The binder covered a patch of a bacterial thioredoxin family protein made mostly of loops, bordered by strands and helices. Hydrophobic and aromatic side chains lay there among charged and polar ones.

Target sequence: MALLESAPHAEDFLAPDFRLRDVIWDRDVSRDEVAGPHGMLVMFMCNHCPYVQRILDGIVAVGRDYQQSGVGIVAINPNDPAVVPEDSPERMRQLAHEKRFTFPYLFDPSQDTARAYGAVCTPEFMLFDRDLRLVWHGQFDDARPGNDRPVTGRDLRAALDALCLNRPIPEPPARSVGCSIKWRPA

Starting nanobody (VHH): DVQLVESGGGLVQPGGSLRLSCAASGRTFSINTMGWFRQAPGKEREFVVAINRRGGTNDAVSLEGRFTISRDNAKNTVYLQINSLRPEDTAVYYCASVLEYVPLTDGDAEYIDYWGQGTLVTVSS

Predicted complex (target, then binder):
Amino acid sequence: MALLESAPHAEDFLAPDFRLRDVIWDRDVSRDEVAGPHGMLVMFMCNHCPYVQRILDGIVAVGRDYQQSGVGIVAINPNDPAVVPEDSPERMRQLAHEKRFTFPYLFDPSQDTARAYGAVCTPEFMLFDRDLRLVWHGQFDDARPGNDRPVTGRDLRAALDALCLNRPIPEPPARSVGCSIKWRPA
Amino acid sequence: DVQLVESGGGLVQPGGSLRLSCAASGRTFSINTMGWFRQAPGKEREFVVAINRRGGTNDAVSLEGRFTISRDNAKNTVYLQINSLRPEDTAVYYCASVLEYVPLTDGDAEYIDYWGQGTLVTVSS
Repeated sequence: MALLESAPHAEDFLAPDFRLRDVIWDRDVSRDEVAGPHGMLVMFMCNHCPYVQRILDGIVAVGRDYQQSGVGIVAINPNDPAVVPEDSPERMRQLAHEKRFTFPYLFDPSQDTARAYGAVCTPEFMLFDRDLRLVWHGQFDDARPGNDRPVTGRDLRAALDALCLNRPIPEPPARSVGCSIKWRPA
Repeated sequence: DVQLVESGGGLVQPGGSLRLSCAASGRTFSINTMGWFRQAPGKEREFVVAINRRGGTNDAVSLEGRFTISRDNAKNTVYLQINSLRPEDTAVYYCASVLEYVPLTDGDAEYIDYWGQGTLVTVSS
């Protein structure tokens, strides 16, 4: 399992369009359907990665706490299930049901969306404002599989709160670290 | 507090149809998953059909598509259309509301955030 930090984006990065299958309700969901009046949070996550698993209950709590915030929330699994069977649409649906997700969990079979967003690992958290401009791309908090730090979502929540209150968005303390995306073989 | 009030139950003939309504109090209705469960005498409460905030639906496979859910967010109301009624459809029908996005199943009754009082549907034998 290769560990990567999230990559920086060019200035004025706009949220790429998508229309992807939501495994939870088995229907397509588009970027514009997700986006809210205050913006959009796009989370690249997966089932198998220990870095995602470590913070998953925290991700679910953020989803529940912010679902009426005016920020649309979506999770996208970019992994090839031929490489990682635990990341199949069926396993994604099972996890979403077990954990009671409050947001869509989209499957990116072509991996074109992950490439367009510049995602390199899971978890990654990209926050866009109401004009779909990237305003924050950082870590969830400082909890990791190898430490005993509490899972709070401290850093993501600070960005979400600032966006919702139309306040300056704080710089993330660090980039996200996680498992490399499992790309389809060339 | 959120309240759910069902109406439209009653006595119907086999093969008939019935439309149930569930009026919700509160502004959170438009984001919730809404659903219908039913409980026949002596049986556990079972899932019937659900609709998410975006209009996606799921239903219990055993009901063969005879149950259709719809929602009107402007009126904070969800509807259950029941067609081709059978005597085994006799039950108390409960409106349910949950903040989760996931489809509902029989095992999810304990995770429902809000329940209505129920409305009785009786299908004559």

Residues are numbered sequentially along each chain, not by an antibody scheme. The nanobody's CDR1 lay against target Q67 and Q68, CDR2 reached target W25 and E33, and CDR3 stretched from target D22, I24 and W25 to R64 and R100. All structures and binding outcomes here were computed, and none was measured. Each step altered the current lead, the best design up to that point, and was compared with it.

## Step 1: I51→L/R54→F

In the binder's CDR2, I51 only grazed target W25, while R54 hydrogen-bonded to the backbone of target E33. Predicted binding was improved, and both changes entered the current lead.

L51 remained peripheral, but F54 nestled against target V29, E33, V34 and P104, and its backbone hydrogen-bonded to target R27. A ring covering this largely hydrophobic spot probably explained the gain, although neither change was tested alone.

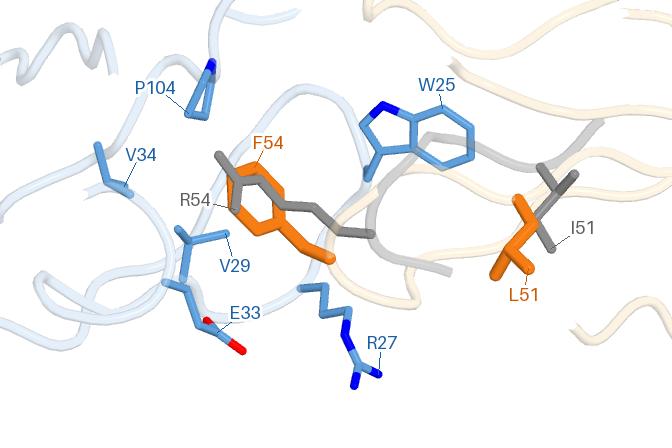
R54→F/I51→L near target W25, V29, E33, V34 and P104, with old side chains gray, new ones orange and target residues blue. Throughout, dashed lines are the polar contacts of just the one model drawn; some don't hold up in repeat predictions, and the text doesn't count them.

## Step 2: R53→F/L99→P/Y101→S

Binder R53 lightly touched target T102, F103 and P104. In CDR3, L99 made a backbone hydrogen bond to target Q67, while Y101 hydrogen-bonded to target D22 and lay among target I24, W25, T102, F103 and P104. The result was a large predicted loss.

The variant could not be placed reliably on the target. Serine lacks tyrosine's broad ring and proline constrains the backbone, so either could have contributed.

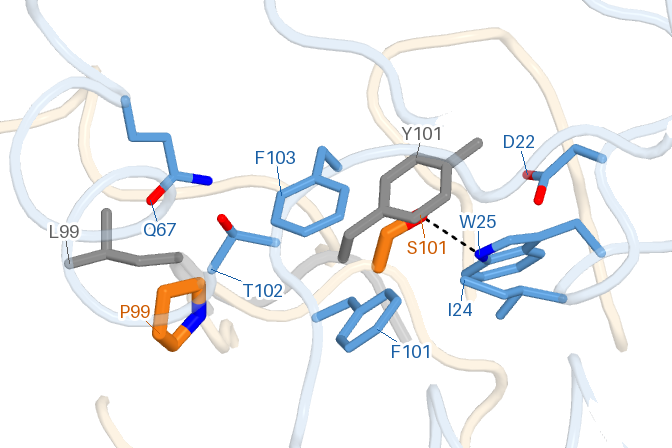
Y101→S/L99→P with target D22, I24, W25, Q67 and T102.

## Step 3: N58→D/Y101→R

Binder N58 rested on target W25, and Y101 occupied the adjoining hollow, bonded to target D22. Predicted affinity fell sharply.

No dependable binding geometry emerged. Both changes put charge beside hydrophobic surface, which may have been costly.

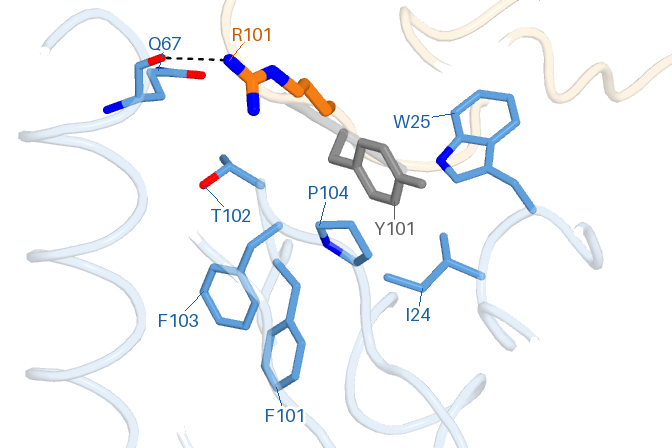
Y101→R with target I24, W25, T102, F103 and P104.

## Step 4: F54→Y/L99→N/Y101→M

Binder F54 covered the spot around target V29 and V34, L99 bonded through its backbone to target Q67, and Y101 filled the hollow by target W25. Together, the changes were predicted to be damaging.

Y54 lost contact with target V34, and N99 only brushed target Q67 and Q68. M101 touched target T102 and P104 but no longer D22, I24 or W25, suggesting that a flexible hydrophobic chain was a poor substitute for the ring.

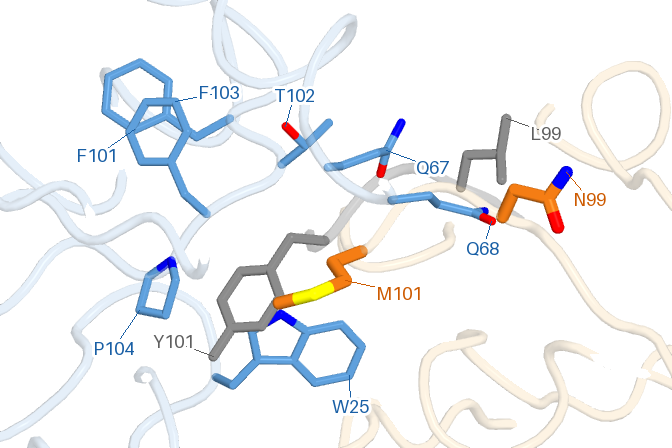
Y101→M/L99→N with target W25, Q67, Q68, T102 and P104.

## Step 5: Y101→T

Binder Y101 changed alone. Besides its ring contacts and its bond to target D22, it had made backbone hydrogen bonds with target W25 and F101. Predicted binding was greatly reduced.

T101 still bonded to target W25 and F101 and touched T102, but lost target D22, I24, F103 and P104. Threonine was apparently too short to fill the hollow.

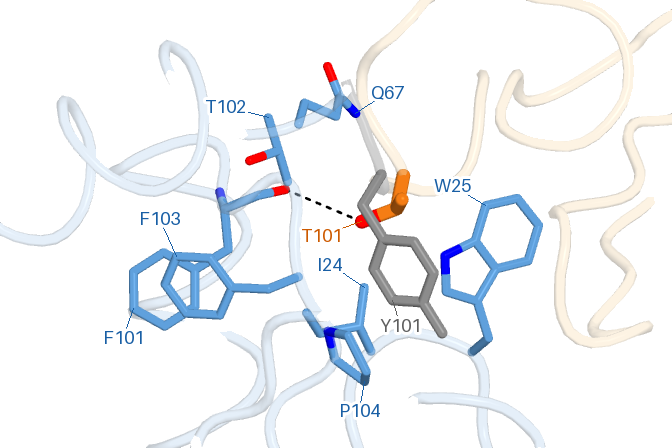
Y101→T with target I24, W25, F101, T102 and P104.

## Step 6: Y101→R/V102→N/D108→R

Within the binder's CDR3, Y101 sat in its hollow, V102 skimmed target I24, A96, H97 and their neighbours, and D108 had no persistent contact. This combination was predicted to be severely damaging.

The modelled complex was too uncertain to interpret. Arginine at 101 was again a suspect, as was added positive charge in a loop facing target R64 and R100.

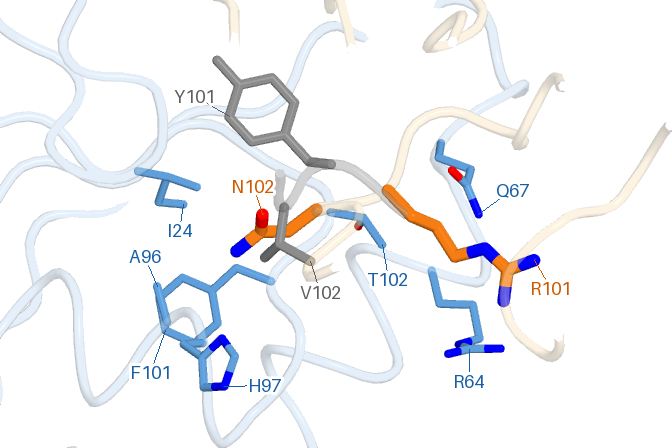
Y101→R/V102→N with target I24, R64, A96, H97 and F101.

## Step 7: Y101→H

The binder's tyrosine, bonded to target D22 and surrounded by target I24, W25 and T102 to P104, gave way to a smaller ring. Predicted affinity rose, and H101 was carried forward.

Histidine kept those ring contacts, the hydrogen bond to target D22 and the backbone pairing with target F101. Binder R53 also gained a bond to the backbone of target E33, and L99 reached target R64. A compact polar ring may have let the neighbouring loops settle more closely.

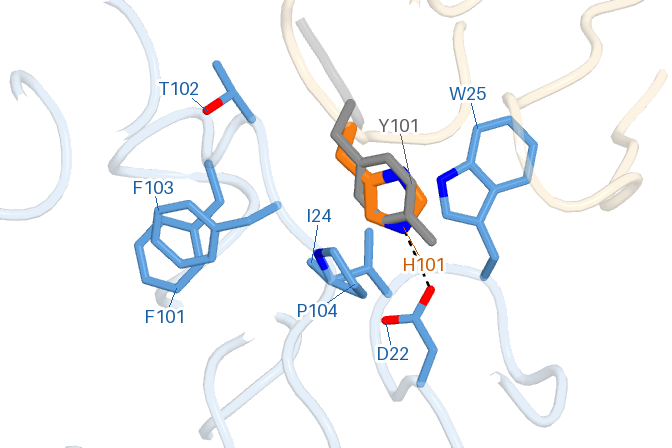
Y101→H with target D22, I24, W25, F101, T102 and P104.

## Step 8: I31→T

In CDR1, binder I31 leaned on target Q67 and Q68 and made a backbone hydrogen bond to Q67. The change was predicted to be advantageous and joined the current lead.

T31 kept that bond and added one to the backbone of target Q67. A small hydroxyl-bearing side chain likely suited this polar edge better than a hydrocarbon.

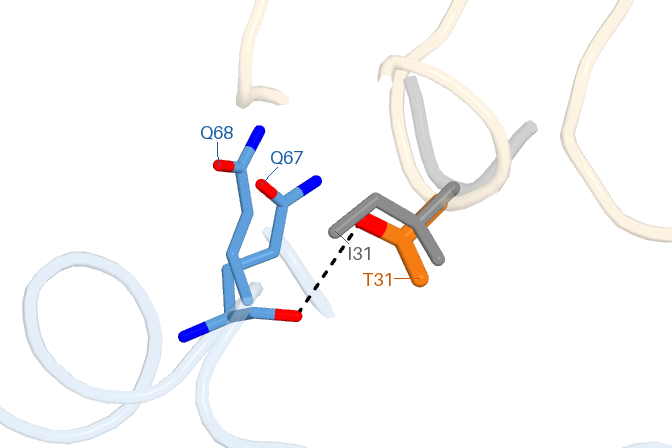
I31→T with target Q67 and Q68.

## Step 9: L99→A

Binder L99 lay against target R64 and Q67, with its backbone bonded to Q67. Predicted binding was essentially unchanged, and the current lead kept leucine.

A99 preserved the backbone bond but gave up the side-chain contacts, and a salt bridge from binder D113 to target R64 disappeared. Leucine's bulk seemed to contribute little.

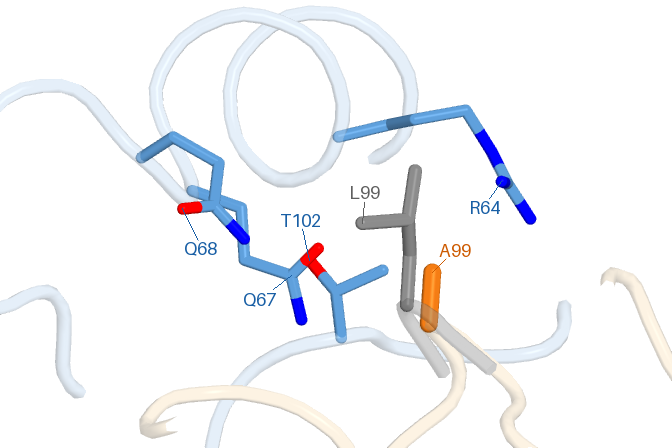
L99→A with target R64, Q67, Q68 and T102.

## Step 10: E100→A/H101→Y/P103→L

Binder E100 formed a salt bridge with target R64 and touched target R100. H101 occupied the hollow, and P103 contacted target W25 and H97. A predicted loss followed.

A100 could not form the salt bridge, L103 no longer reached target H97, and Y101 made much the same contacts as histidine. Undoing step 7 probably cost something, and removing the acid may have added to it.

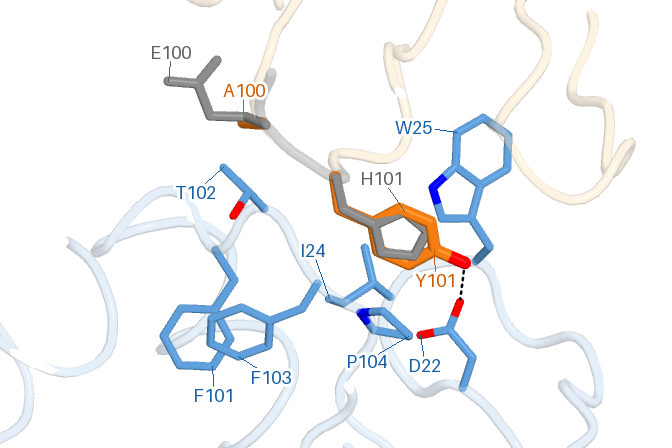
H101→Y/E100→A with target D22, I24, W25, T102 and P104.

## Step 11: L51→Y/G56→R/H101→G

Binder L51 and G56 had only glancing contact with target W25, and G56 also with target R27, whereas H101 was bonded to target D22 within the hollow. Predicted affinity dropped steeply.

No trustworthy placement was found. Glycine would leave the hollow empty, a plausible cause, though the bulkier CDR2 residues could also have interfered.

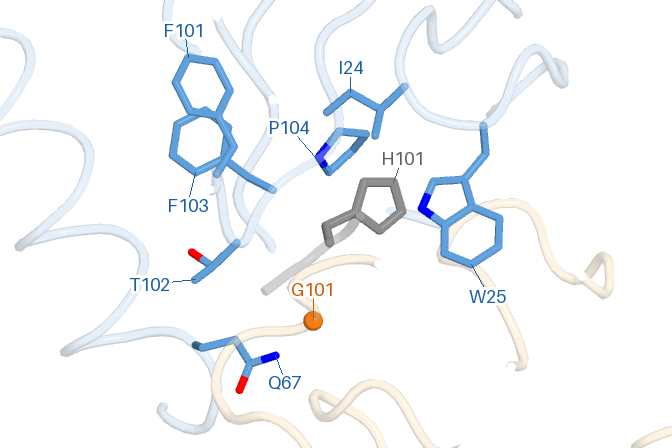
H101→G, with the variant laid onto the earlier design's pose, beside target I24, W25, F101, T102 and P104.

## Step 12: N32→L/V98→T/E100→D

Binder N32 hydrogen-bonded to target Q67 and Q68, V98 had no lasting target contact, and E100 paired with target R64. There was a predicted gain, and all three changes were carried forward.

D100 formed salt bridges with both target R64 and R100, while L32 merely grazed the glutamines and T98 stayed out of contact. The shorter acid may have fitted better between the arginines, offsetting lost hydrogen bonds to target Q67 and Q68, but its effect was not isolated.

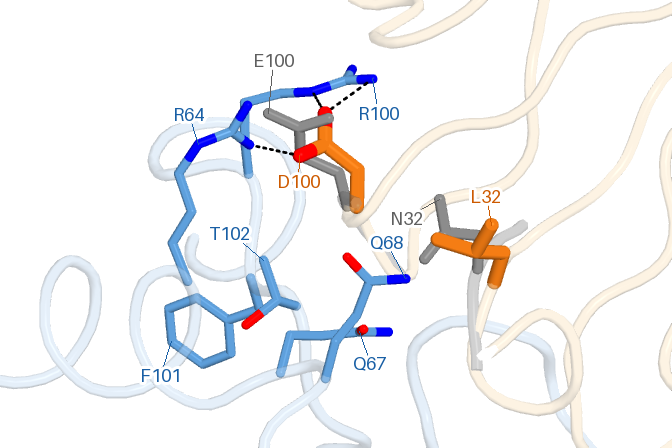
E100→D/N32→L with target R64, Q67, Q68 and R100.

## Step 13: R53→K/G55→I/G56→D

In CDR2, binder R53 bonded to the backbone of target E33, while G55 and G56 lay loosely by target R27. Predicted binding was much reduced.

K53 lost that bond, I55 pressed against target W25, and D56 found no stable partner. Binder F54 also lost its backbone bond to target R27. Glycine permits turns that other residues resist, so the loop may have been forced out of shape.

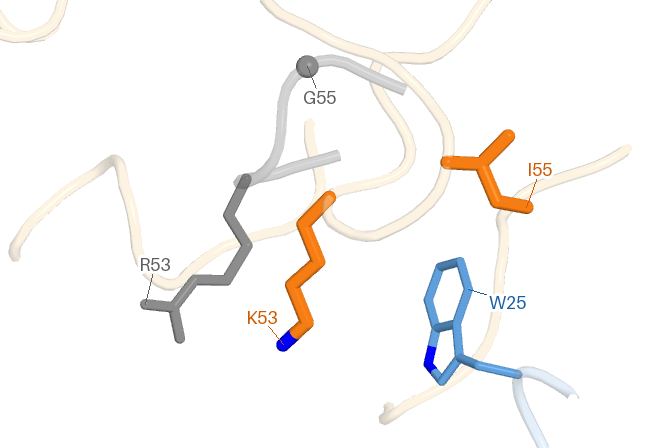
R53→K/G55→I beside target W25, with the old binder laid onto the new pose.

## Step 14: N52→D/P103→Y/Y111→W

Binder N52 touched target W25, P103 touched target I24 and W25, and Y111 rested against target R100. Predicted affinity fell.

The new residues kept these contacts, and W111 added target H97, but binder V102 lost target H97 and R100. D52 also placed a negative charge near target D22. Repulsion or crowding by the larger rings could have been responsible.

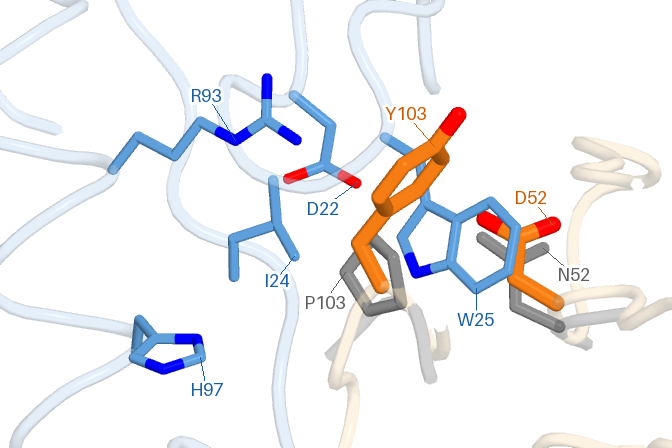
P103→Y/N52→D with target D22, I24, W25 and H97.

## Step 15: F54→D

Binder F54 lay across target V29, E33, V34 and P104. Replacing it was predicted to be highly damaging.

D54 retained target V29 and the backbone bond to target R27, but lost the other contacts and sat near the like charges of target D22 and E33. This single change supported the idea that the spot favored a hydrophobic ring.

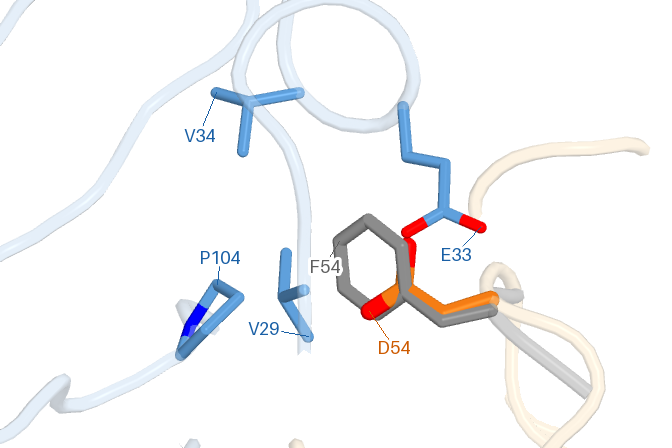
F54→D with target V29, E33, V34 and P104.

## Step 16: R27→T

The binder's own R27, in CDR1, rested against target Q68. The change was predicted to be tolerated, with no clear gain, so arginine stayed.

Binder T27 and T31 both hydrogen-bonded to target Q68. At an exposed edge, such bonds may simply replace bonds to water.

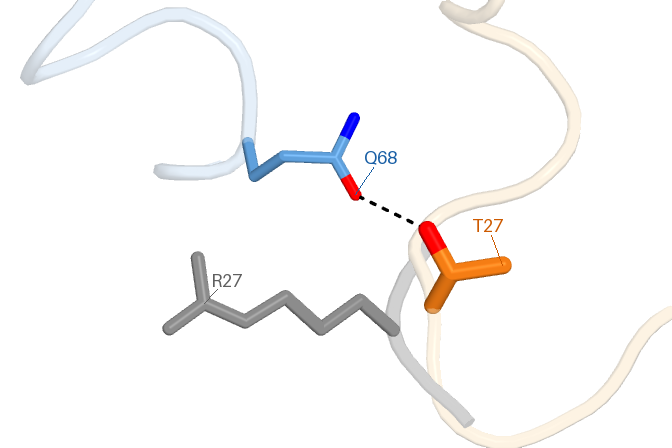
Binder R27→T with target Q68.

## Step 17: G55→K

Binder G55 made only faint contact with target R27. Introducing lysine produced a large predicted loss.

K55 formed a salt bridge with target E33 and bonded to the backbone of target D28. However, binder R53 lost its bond to target E33, and F54 lost target V34 and its bond to target R27. As in step 13, replacing this glycine seemed to disturb the loop, outweighing the new contacts.

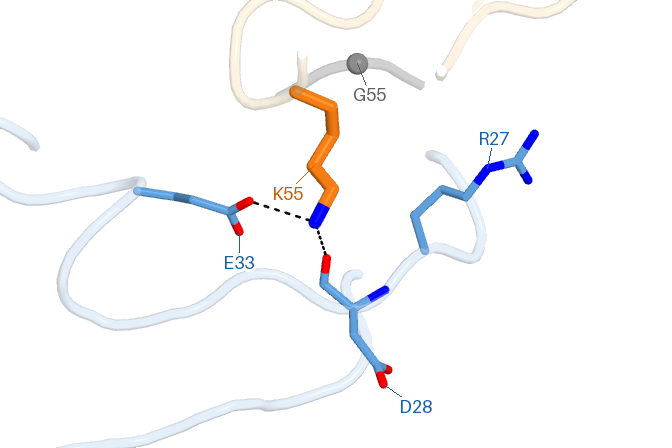
G55→K with target R27, D28 and E33.

## Step 18: R53→Y/L99→G

Binder R53 hydrogen-bonded to the backbone of target E33, and L99 contacted target R64, Q67 and Q68. Predicted binding was drastically reduced.

The variant had no well-defined position on the target. Since alanine had been tolerated at 99, losing R53 or loosening CDR3 with glycine seemed likelier causes than losing leucine's bulk.

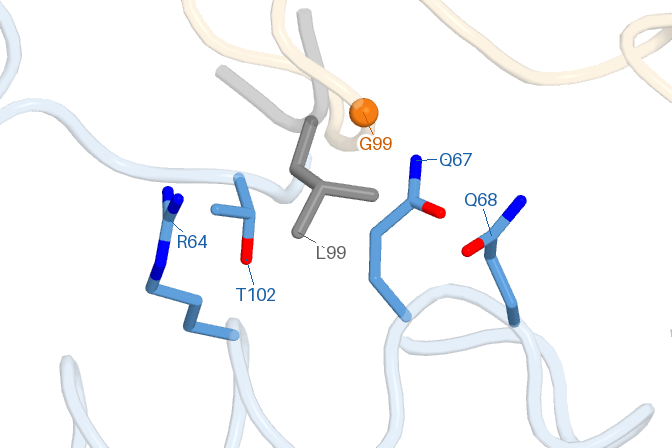
L99→G, with the variant laid onto the earlier design's pose, beside target R64, Q67, Q68 and T102.

## What the target wants from a binder

The best design came from step 12 and carried I31→T/N32→L/I51→L/R54→F/V98→T/E100→D/Y101→H. Its predicted binding was greatly improved over the start, and its interface was modelled with confidence.

Final sequence: DVQLVESGGGLVQPGGSLRLSCAASGRTFSTLTMGWFRQAPGKEREFVVALNRFGGTNDAVSLEGRFTISRDNAKNTVYLQINSLRPEDTAVYYCASTLDHVPLTDGDAEYIDYWGQGTLVTVSS

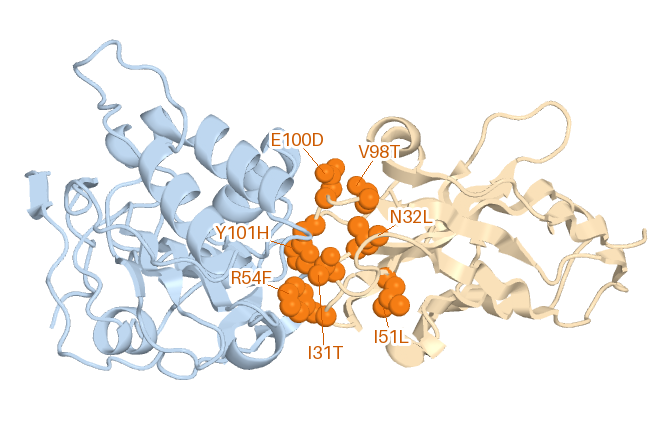
The whole final complex, with the target pale blue, the binder pale orange and side chains that differ from the start as orange spheres.

The predictions favored, above all, a flat, hydrogen-bonding ring at binder position 101, lying among target I24, W25 and T102 to P104 and reaching target D22. Histidine did best, followed by tyrosine. They also favored a hydrophobic ring at binder 54 over target V29, V34 and P104, and a small polar residue at binder 31 beside target Q67. With less direct evidence, they favored an acid at binder 100, preferably aspartate, between target R64 and R100, and keeping binder R53 beside target E33. Binder T33, N52, N58 and P103 completed the cover over target W25, while binder 27 and 99 tolerated threonine and alanine, respectively.

The predictions argued against non-aromatic residues at binder 101, against replacing binder G55, and against negative charge near target D22 and E33, at binder 54 and possibly 52. A new salt bridge or hydrogen bond did not by itself bring a predicted gain, least of all when the contacts around binder F54 were lost in exchange.